Designing a minibinder against a bacterial lactoylglutathione lyase

The target was a bacterial lactoylglutathione lyase, an enzyme that helps detoxify methylglyoxal. The site comprised one face of a helix, the following loop and the neighbouring strands.

Target sequence: MKLEHVAIWTTDLERLKAYYTTYFLGVPNQKYTNPNTLFQSYFLTFGSGARLELMSKPEIPVNNNDTIDRQHLGIIHLAFGVPTKADVDQMALKLQTAGFKILRGPRITGDGYYEFETLDPDNNRIEVTTLA

Starting binder: KLNVESKLVRAFISLSAYIVEDYAEAKKKGDKQDMKDARDFFRAFEKSDDPNIKLVAKLAKNSSSVEDFEKKLKKAQQ

Predicted structure:
């Protein structure tokens, strides 16, 4: 058994797809559209491992959880592994250059990873991490 | 002389200011590992082929606070 994918709702499917394809090298499939419900989705592949499903549909309620200053029960973040400490550093600079804030790090964690945190365009928490 | 016209250099300045702030906080707490991580970050960028990135990293590594870093940046642009 393996985790095949995680799914997230978004109000701007193309913006969120562009974020993960541009900065995390996600490879999208062909967009799916249900013409009756107007549901749309992409699956993004990141080398080997779980896929990320991005979904949109009219009238999906907004998430009022404060992911910036507070955390809530449930799924907290997505974590993307990169090969080296230098890759973590370069990723932090690349995201900062594109206008995305770095929330924490880069730093070595108590459990021996080198990582930083950021937010995607929908304020989902993202970790970029490698073994230290 | 530091040239800050490029978006990359300005972004690195902003990121560097954040890391200097982390260093200053780590020093106040006596957190030697976080102090080392901040310094190691700047040492890695002192090896950059971009002379402006290299200079910013050097200035940030030698700064005790964001205010100190900003003062050094202003001087380096003259």
């Amino acid at each position: 058994m393996k985790l095949e994918h995680v799914a997230i709702w978004t109000t701007d499917l193309e913006r969120l797809k562009a974020y993960y394809t541009t900065y995390f090298l996600g490879v999208p499939n062909q967009k799916y559209t249900n013409p009756n419900t107007l549901f749309q989705s992409y699956f993004l592949t990141f080398g080997s491992g779980a896929r990320l499903e991005l979904m949109s549909k009219p009238e999906i309620p907004v998430n009022n959880n404060d992911t910036i200053d507070r955390q809530h029960l449930g799924i907290i973040h997505l974590a993307f592994g990169v090969p080296t400490k230098a890759d973590v550093d370069q990723m932090a600079l690349k995201l900062q250059t594109a206008g995305f804030k770095i929330l924490r790090g880069p730093r070595i964690t108590g459990d021996g990873y080198y990582e930083f945190e950021t937010l995607d365009p929908d304020n989902n928490r993202i970790e970029v991490t490698t073994l230290a | 002389k530091l040239n800050v016209e490029s978006k990359l250099v300005r972004a690195f300045i902003s990121l560097s200011a954040y890391i200097v702030e982390d260093y200053a906080e780590a020093k106040k707490k006596g957190d030697k590992q976080d102090m080392k991580d901040a310094r190691d970050f700047f040492r890695a960028f002192e090896k950059s082929d971009d002379p402006n990135i290299k200079l910013v990293a050097k200035l940030a590594k030698n700064s005790s606070s964001v205010e100190d870093f900003e003062k050094k940046l202003k001087k380096a642009q003259q």

All structures and outcomes here came from computation, and no affinity was measured.

The target's helix presented Asp89, Gln90, Ala92, Leu93, Gln96 and Thr97, its loop ran through Ile102 to Pro106, and its strands supplied Arg107, Ile108 and Tyr114. The 78-residue binder met this surface with its first helix, including residues 7 to 22, and its second, including residues 33 to 45. Each design was compared with the best so far, the reference, initially the starting binder. All replacements were in the binder.

The first design changed lysine 7 to serine and leucine 15 to valine. Lys7 had rested on the target's Thr97, and Leu15 on Ala92, Leu93, Gln96 and Ile102. Compared with the reference, the pair produced much looser predicted binding, with no reliable pose. Valine may have been too short to fill leucine's place, though serine could share the blame.

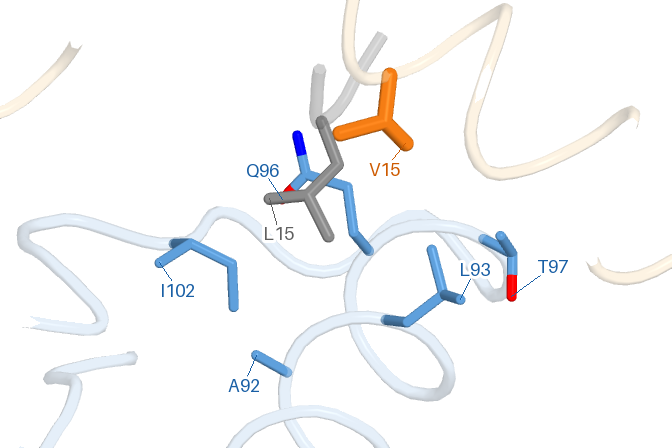
Leucine 15 to valine near Ala92, Leu93, Gln96 and Ile102, with the old side chain gray, the new one orange and target residues blue. The close-ups each come from a single predicted structure, whose polar contacts are dashed; the text goes by what most predictions agree on, which may be fewer bonds.

Next came glutamine 33 to isoleucine and aspartate 37 to methionine. Gln33 had grazed the target's Ile108, while Asp37 lay against Arg107 and Ile108 and hydrogen-bonded to the latter's backbone. Once these were made, the modelled interaction was roughly preserved, and the reference stayed. Met37 packed against Lys85, Ile108 and Tyr114, perhaps offsetting the lost hydrogen bond and the contacts shed by the binder's Lys7 and Leu15.

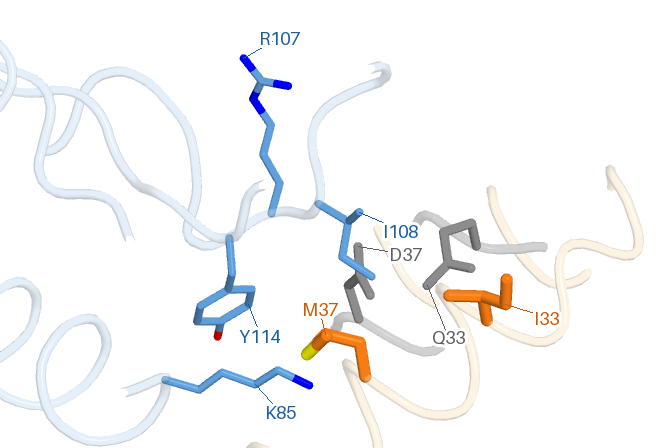
Aspartate 37 to methionine and glutamine 33 to isoleucine, with the target's Lys85, Arg107, Ile108 and Tyr114.

Glutamine 33 to alanine was paired with phenylalanine 45 to tyrosine, at a ring that had covered the target's Asp89, Gln90 and Leu93. The computed affinity was severely compromised, and the binder found no clear placement. Burying the added hydroxyl may have been costly.

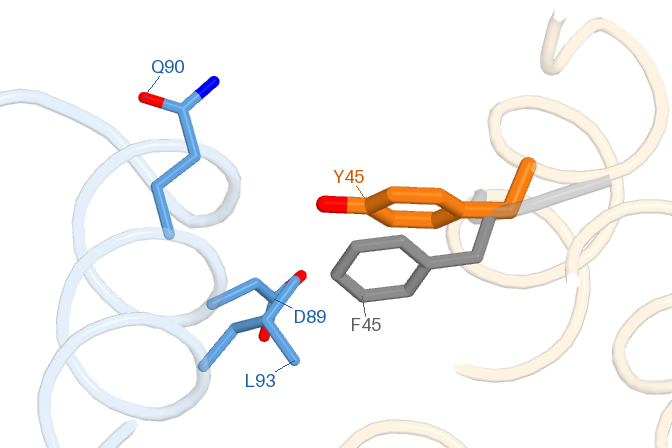
Phenylalanine 45 to tyrosine beside the target's Asp89, Gln90 and Leu93.

Glutamine 33 to leucine, at the light contact with the target's Ile108, was tried alone. It produced looser predicted binding and no dependable pose. So marginal a contact did not explain the loss.

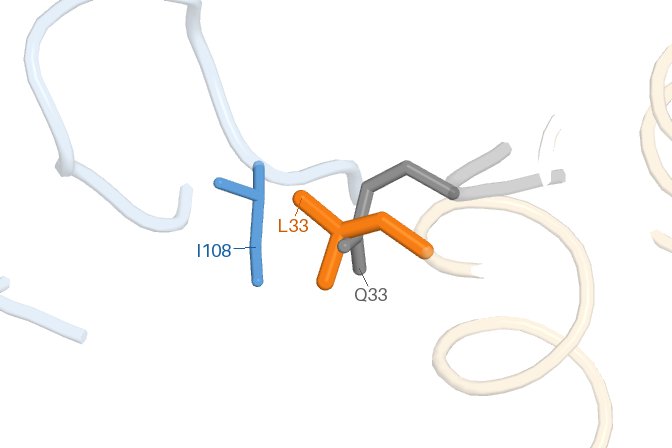
Glutamine 33 to leucine near the target's Ile108.

Another design combined phenylalanine 12 to leucine with aspartate 22 to tyrosine. Phe12 had packed against the target's Leu93, and Asp22 had brushed Gly105 and Arg107. The modelled interaction was badly undermined, leaving the pose unresolved. Less cover for Leu93, or a bulky ring against the loop, could have been responsible.

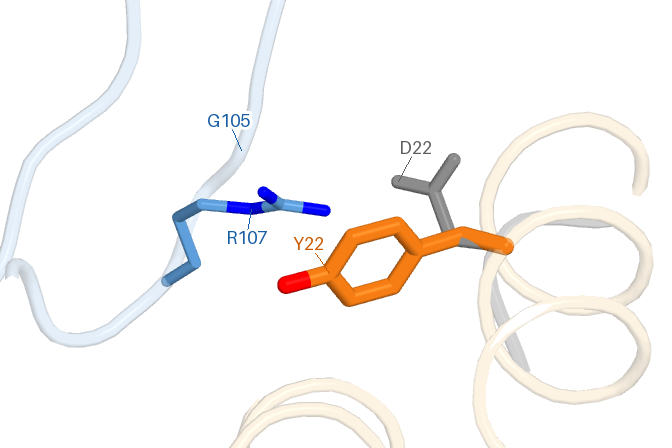
Aspartate 22 to tyrosine, laid onto the reference pose, with the target's Gly105 and Arg107.

Aspartate 22 to glutamate came with aspartate 40 to alanine, both at fringe positions, Asp40 having only skimmed the target's Lys85. The expected affinity fell, and no convincing complex emerged. These faint contacts offered little explanation.

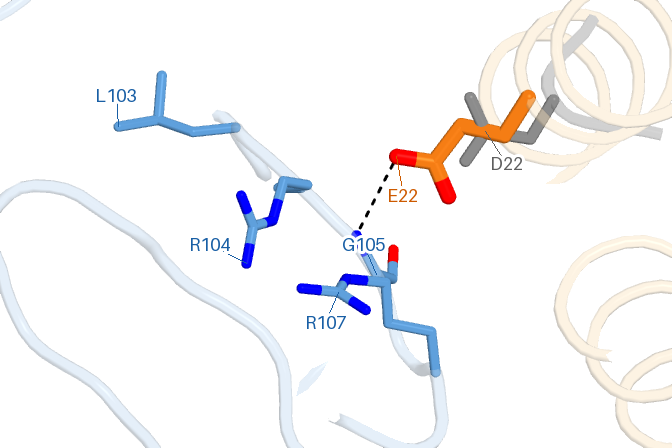
Aspartate 22 to glutamate near the target's Leu103, Arg104, Gly105 and Arg107.

Serine 14 to lysine and aspartate 37 to glutamate altered a slight contact with the target's Gln96 and the hydrogen bond to Ile108. Predicted binding was much looser, without a credible pose. A longer acid might have missed that backbone bond, but the lysine's effect could not be separated.

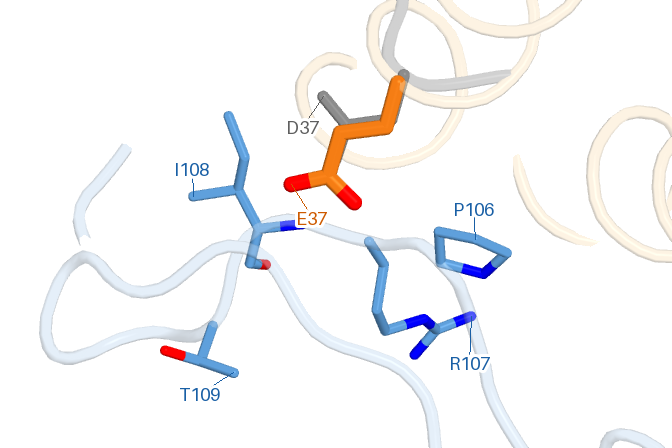
Aspartate 37 to glutamate, laid onto the reference pose, with the target's Pro106 to Thr109.

Lysine 7 to tyrosine and aspartate 37 to tyrosine put rings where the binder had met the target's Thr97, Arg107 and Ile108. The computed interaction was greatly weakened and the placement uncertain. A rigid ring at 37 may have crowded a space that flexible methionine could use.

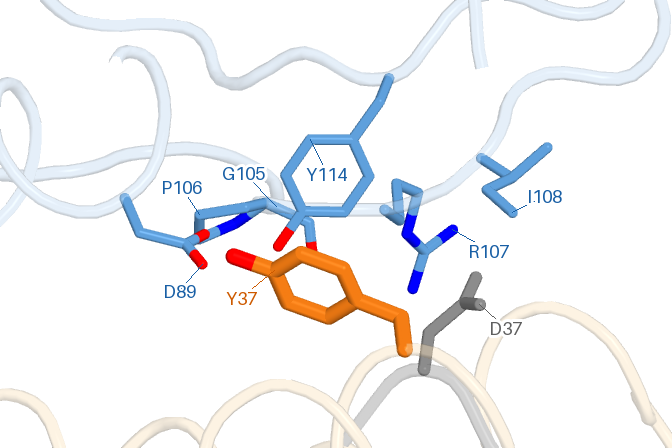
Aspartate 37 to tyrosine, laid onto the reference pose, near the target's Pro106, Arg107, Ile108 and Tyr114.

Leucine 8 to methionine was joined by aspartate 34 to glutamate. Leu8 had leaned on the target's Leu93, and Asp34 had formed a salt bridge with Arg107. The predicted affinity was about conserved, so the reference stood. Met8 still reached Leu93, although the binder's Leu15 no longer did, and Glu34 paired with Arg104 instead. Similar chemistry apparently did similar work.

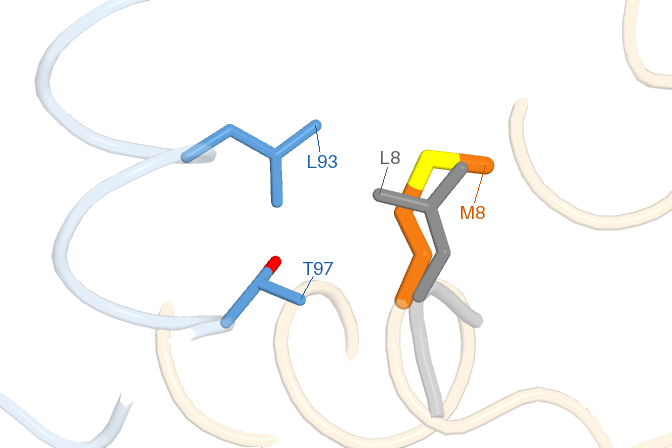
Leucine 8 to methionine beside the target's Leu93 and Thr97.

Lysine 7 to tyrosine returned with leucine 15 to tyrosine, changing the contacts with the target's Thr97 and the patch around Ala92 and Ile102. This produced far looser modelled binding and no trustworthy pose. Tyrosine was plausibly too large for leucine's niche, though neither replacement was isolated.

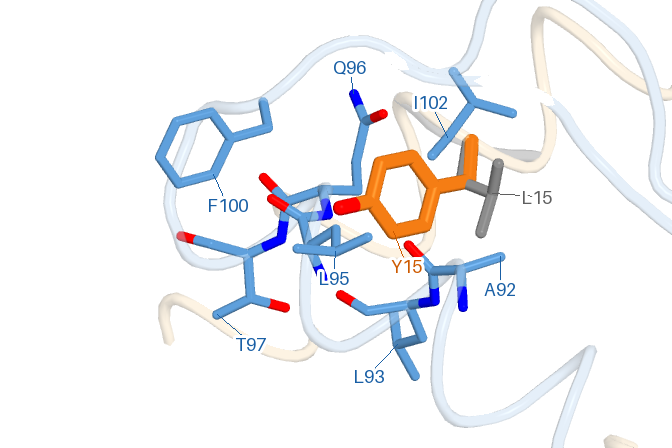
Leucine 15 to tyrosine, laid onto the reference pose, among the target's Ala92, Leu93, Gln96 and Ile102.

Tyrosine 18 to serine accompanied aspartate 37 to glutamate. Tyr18 had packed on the target's Ile102 and hydrogen-bonded to the backbone of Leu103, Arg104 and Gly105, while Asp37 held that of Ile108. The predicted interaction was undermined, with no settled pose. Both backbone attachments may have been disturbed at once.

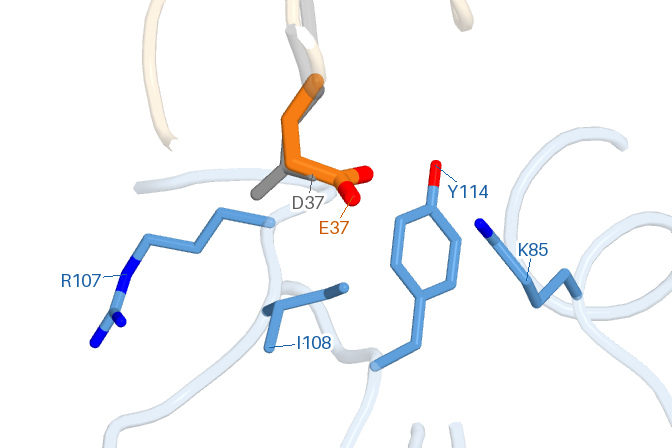
Aspartate 37 to glutamate with the target's Lys85, Arg107, Ile108 and Tyr114.

Leucine 15 to glutamate and phenylalanine 45 to tyrosine changed two residues that had lain against the target's Leu93. The expected affinity dropped sharply, and the complex could not be placed reliably. Putting a charge against a nonpolar patch was a likely cost, possibly compounded by the hydroxyl.

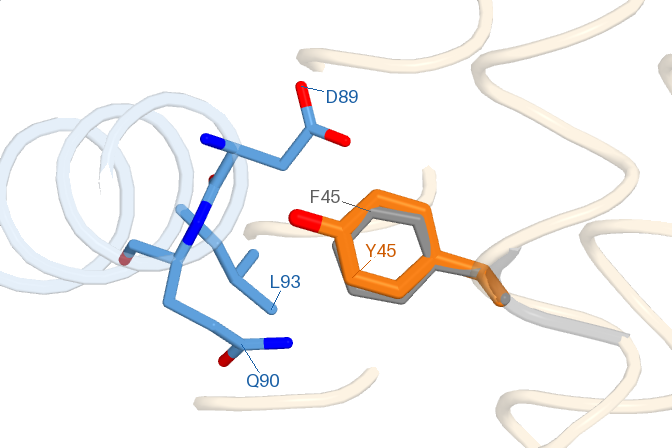
Phenylalanine 45 to tyrosine, laid onto the reference pose, with the target's Asp89, Gln90 and Leu93.

Leucine 15 to glutamine then changed only the side chain between the target's Ala92, Leu93, Gln96 and Ile102. It produced much looser predicted binding and no firm pose. Together with the paired valine, tyrosine and glutamate results, this suggested a position needing both leucine's shape and its hydrophobicity.

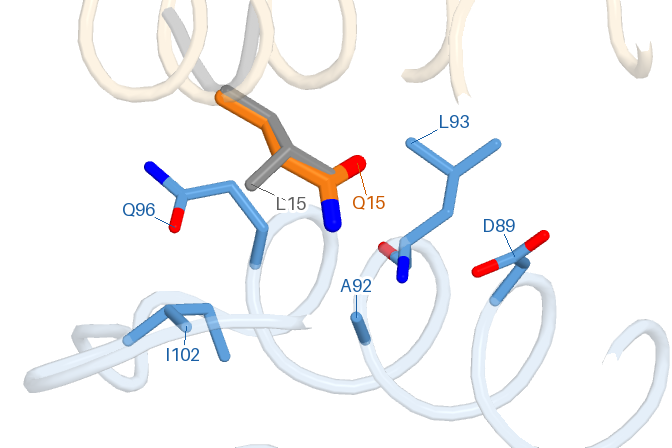
Leucine 15 to glutamine, laid onto the reference pose, near the target's Ala92, Leu93, Gln96 and Ile102.

Aspartate 34 to glutamate was combined with aspartate 37 to alanine, at the salt bridge to the target's Arg107 and the hydrogen bond to Ile108. The modelled interaction was strengthened, and this design became the reference. Glu34 now bonded to the backbone of Ile108 while Ala37 packed against that residue, a division of labour that may have spared the burial of an acid. The gain came despite lost contacts from the binder's Lys7 to Thr97, Leu15 to Gln96 and Tyr18 to Gly105.

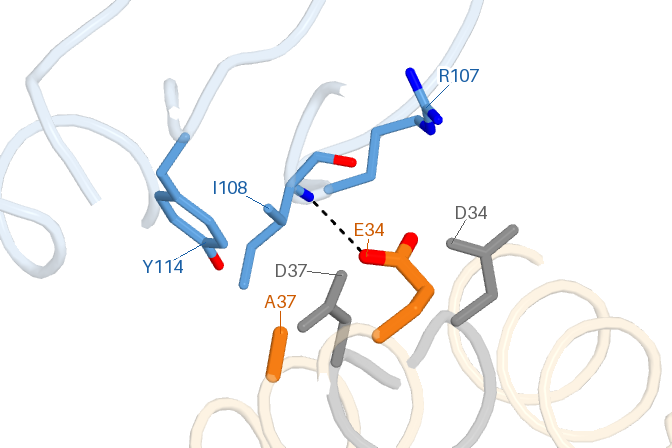
Aspartate 37 to alanine and aspartate 34 to glutamate, with the target's Arg107, Ile108 and Tyr114.

On that background, leucine 8 to arginine and alanine 37 to arginine replaced the side chains touching the target's Leu93 and Ile108. The computed affinity was heavily compromised, with no reliable pose. Long cations probably suited these nonpolar contacts poorly, especially near the target's Lys85 and Arg107.

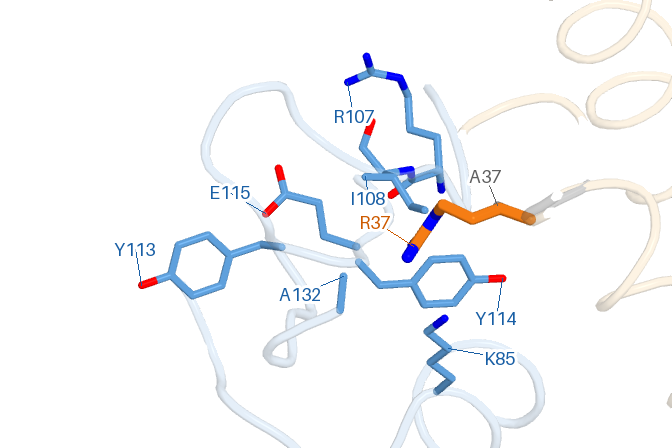
Alanine 37 to arginine, laid onto the reference pose, near the target's Lys85, Arg107, Ile108 and Tyr114.

Tyrosine 18 to asparagine replaced a ring that by now only grazed the target's Ile102. It produced tighter predicted binding and was carried forward. Asn18 hydrogen-bonded to the backbone of Ile102, and the binder's Asp22 gained a salt bridge with Arg104, though Phe45 left Gln90. The amide seemingly had a reach that the shorter serine, tried in a different background, may have lacked.

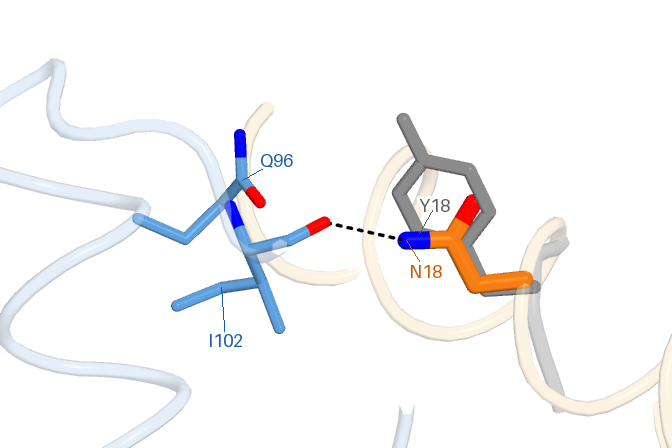
Tyrosine 18 to asparagine beside the target's Gln96 and Ile102.

Isoleucine 19 to histidine changed a residue packed against the target's Pro106. The modelled interaction was greatly undermined. His19 still touched Pro106, and the binder's Leu15 even regained Gln96, so the contacts did not account for the loss. A polar ring may simply have matched proline less well.

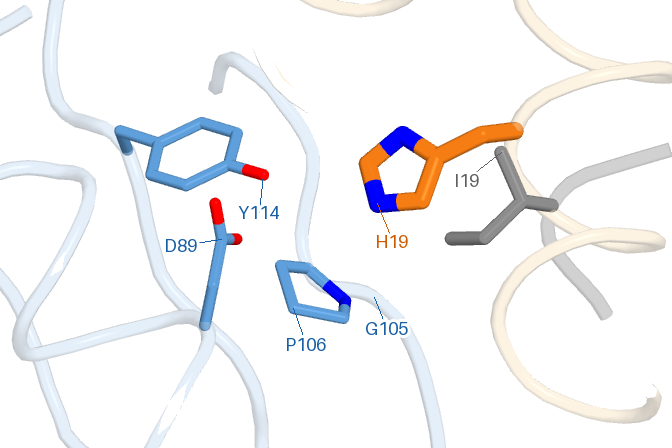
Isoleucine 19 to histidine with the target's Asp89, Gly105, Pro106 and Tyr114.

Alanine 11 to glycine came with aspartate 22 to glutamine. Ala11 had rested on the target's Gln96 and Thr97, and Asp22 had paired with Arg104. The predicted affinity improved, and both replacements were kept. Gly11 barely met the target's helix, while Gln22 gave up the salt bridge, packed on Gly105 and hydrogen-bonded to the backbone of Gly105 and Pro106. An amide can donate to backbone carbonyls as a carboxylate cannot, which might explain the gain, although glycine may have contributed.

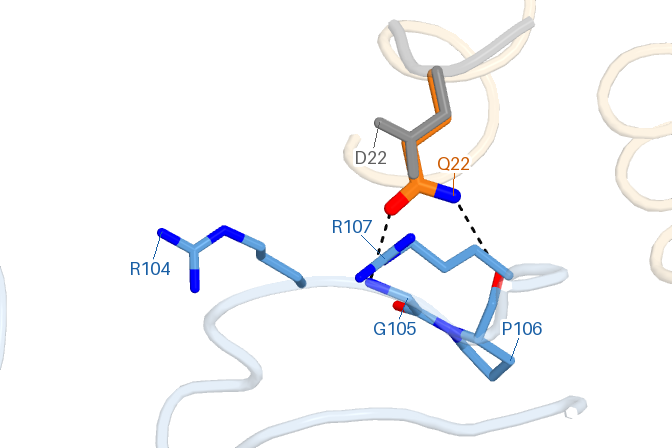
Aspartate 22 to glutamine with the target's Arg104, Gly105, Pro106 and Arg107.

That design was the best overall, carrying Gly11, Asn18, Gln22, Glu34 and Ala37. It had a confidently modelled interface and was predicted to bind far better than the starting binder.

Final binder: KLNVESKLVRGFISLSANIVEQYAEAKKKGDKQEMKAARDFFRAFEKSDDPNIKLVAKLAKNSSSVEDFEKKLKKAQQ

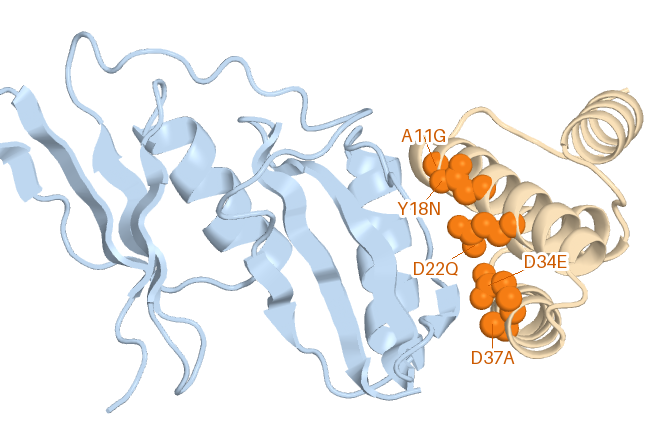
The final complex, with the target pale blue, the binder pale orange and side chains that differ from the start as orange spheres.

The predictions favored a nonpolar core, with the binder's Leu8, Phe12, Leu15 and Phe45 around the target's Leu93, Leu15 also reaching Ala92 and Ile102, and Ile19 and Phe41 on Pro106. Along the target's loop they favored amides at binder positions 18 and 22, bonding to backbone. Against Ile108 they favored Gln33 and a small Ala37, the latter introduced with Glu34, whose own backbone bond did not persist in the final model. Salt bridges appeared dispensable. The clearest things to avoid were polar replacements at 15 and 19 and leucine at 33. Evidence from paired replacements alone also argued against resizing Leu15, tyrosine at 7 or 45, arginine at 8, and glutamate, tyrosine or arginine at 37.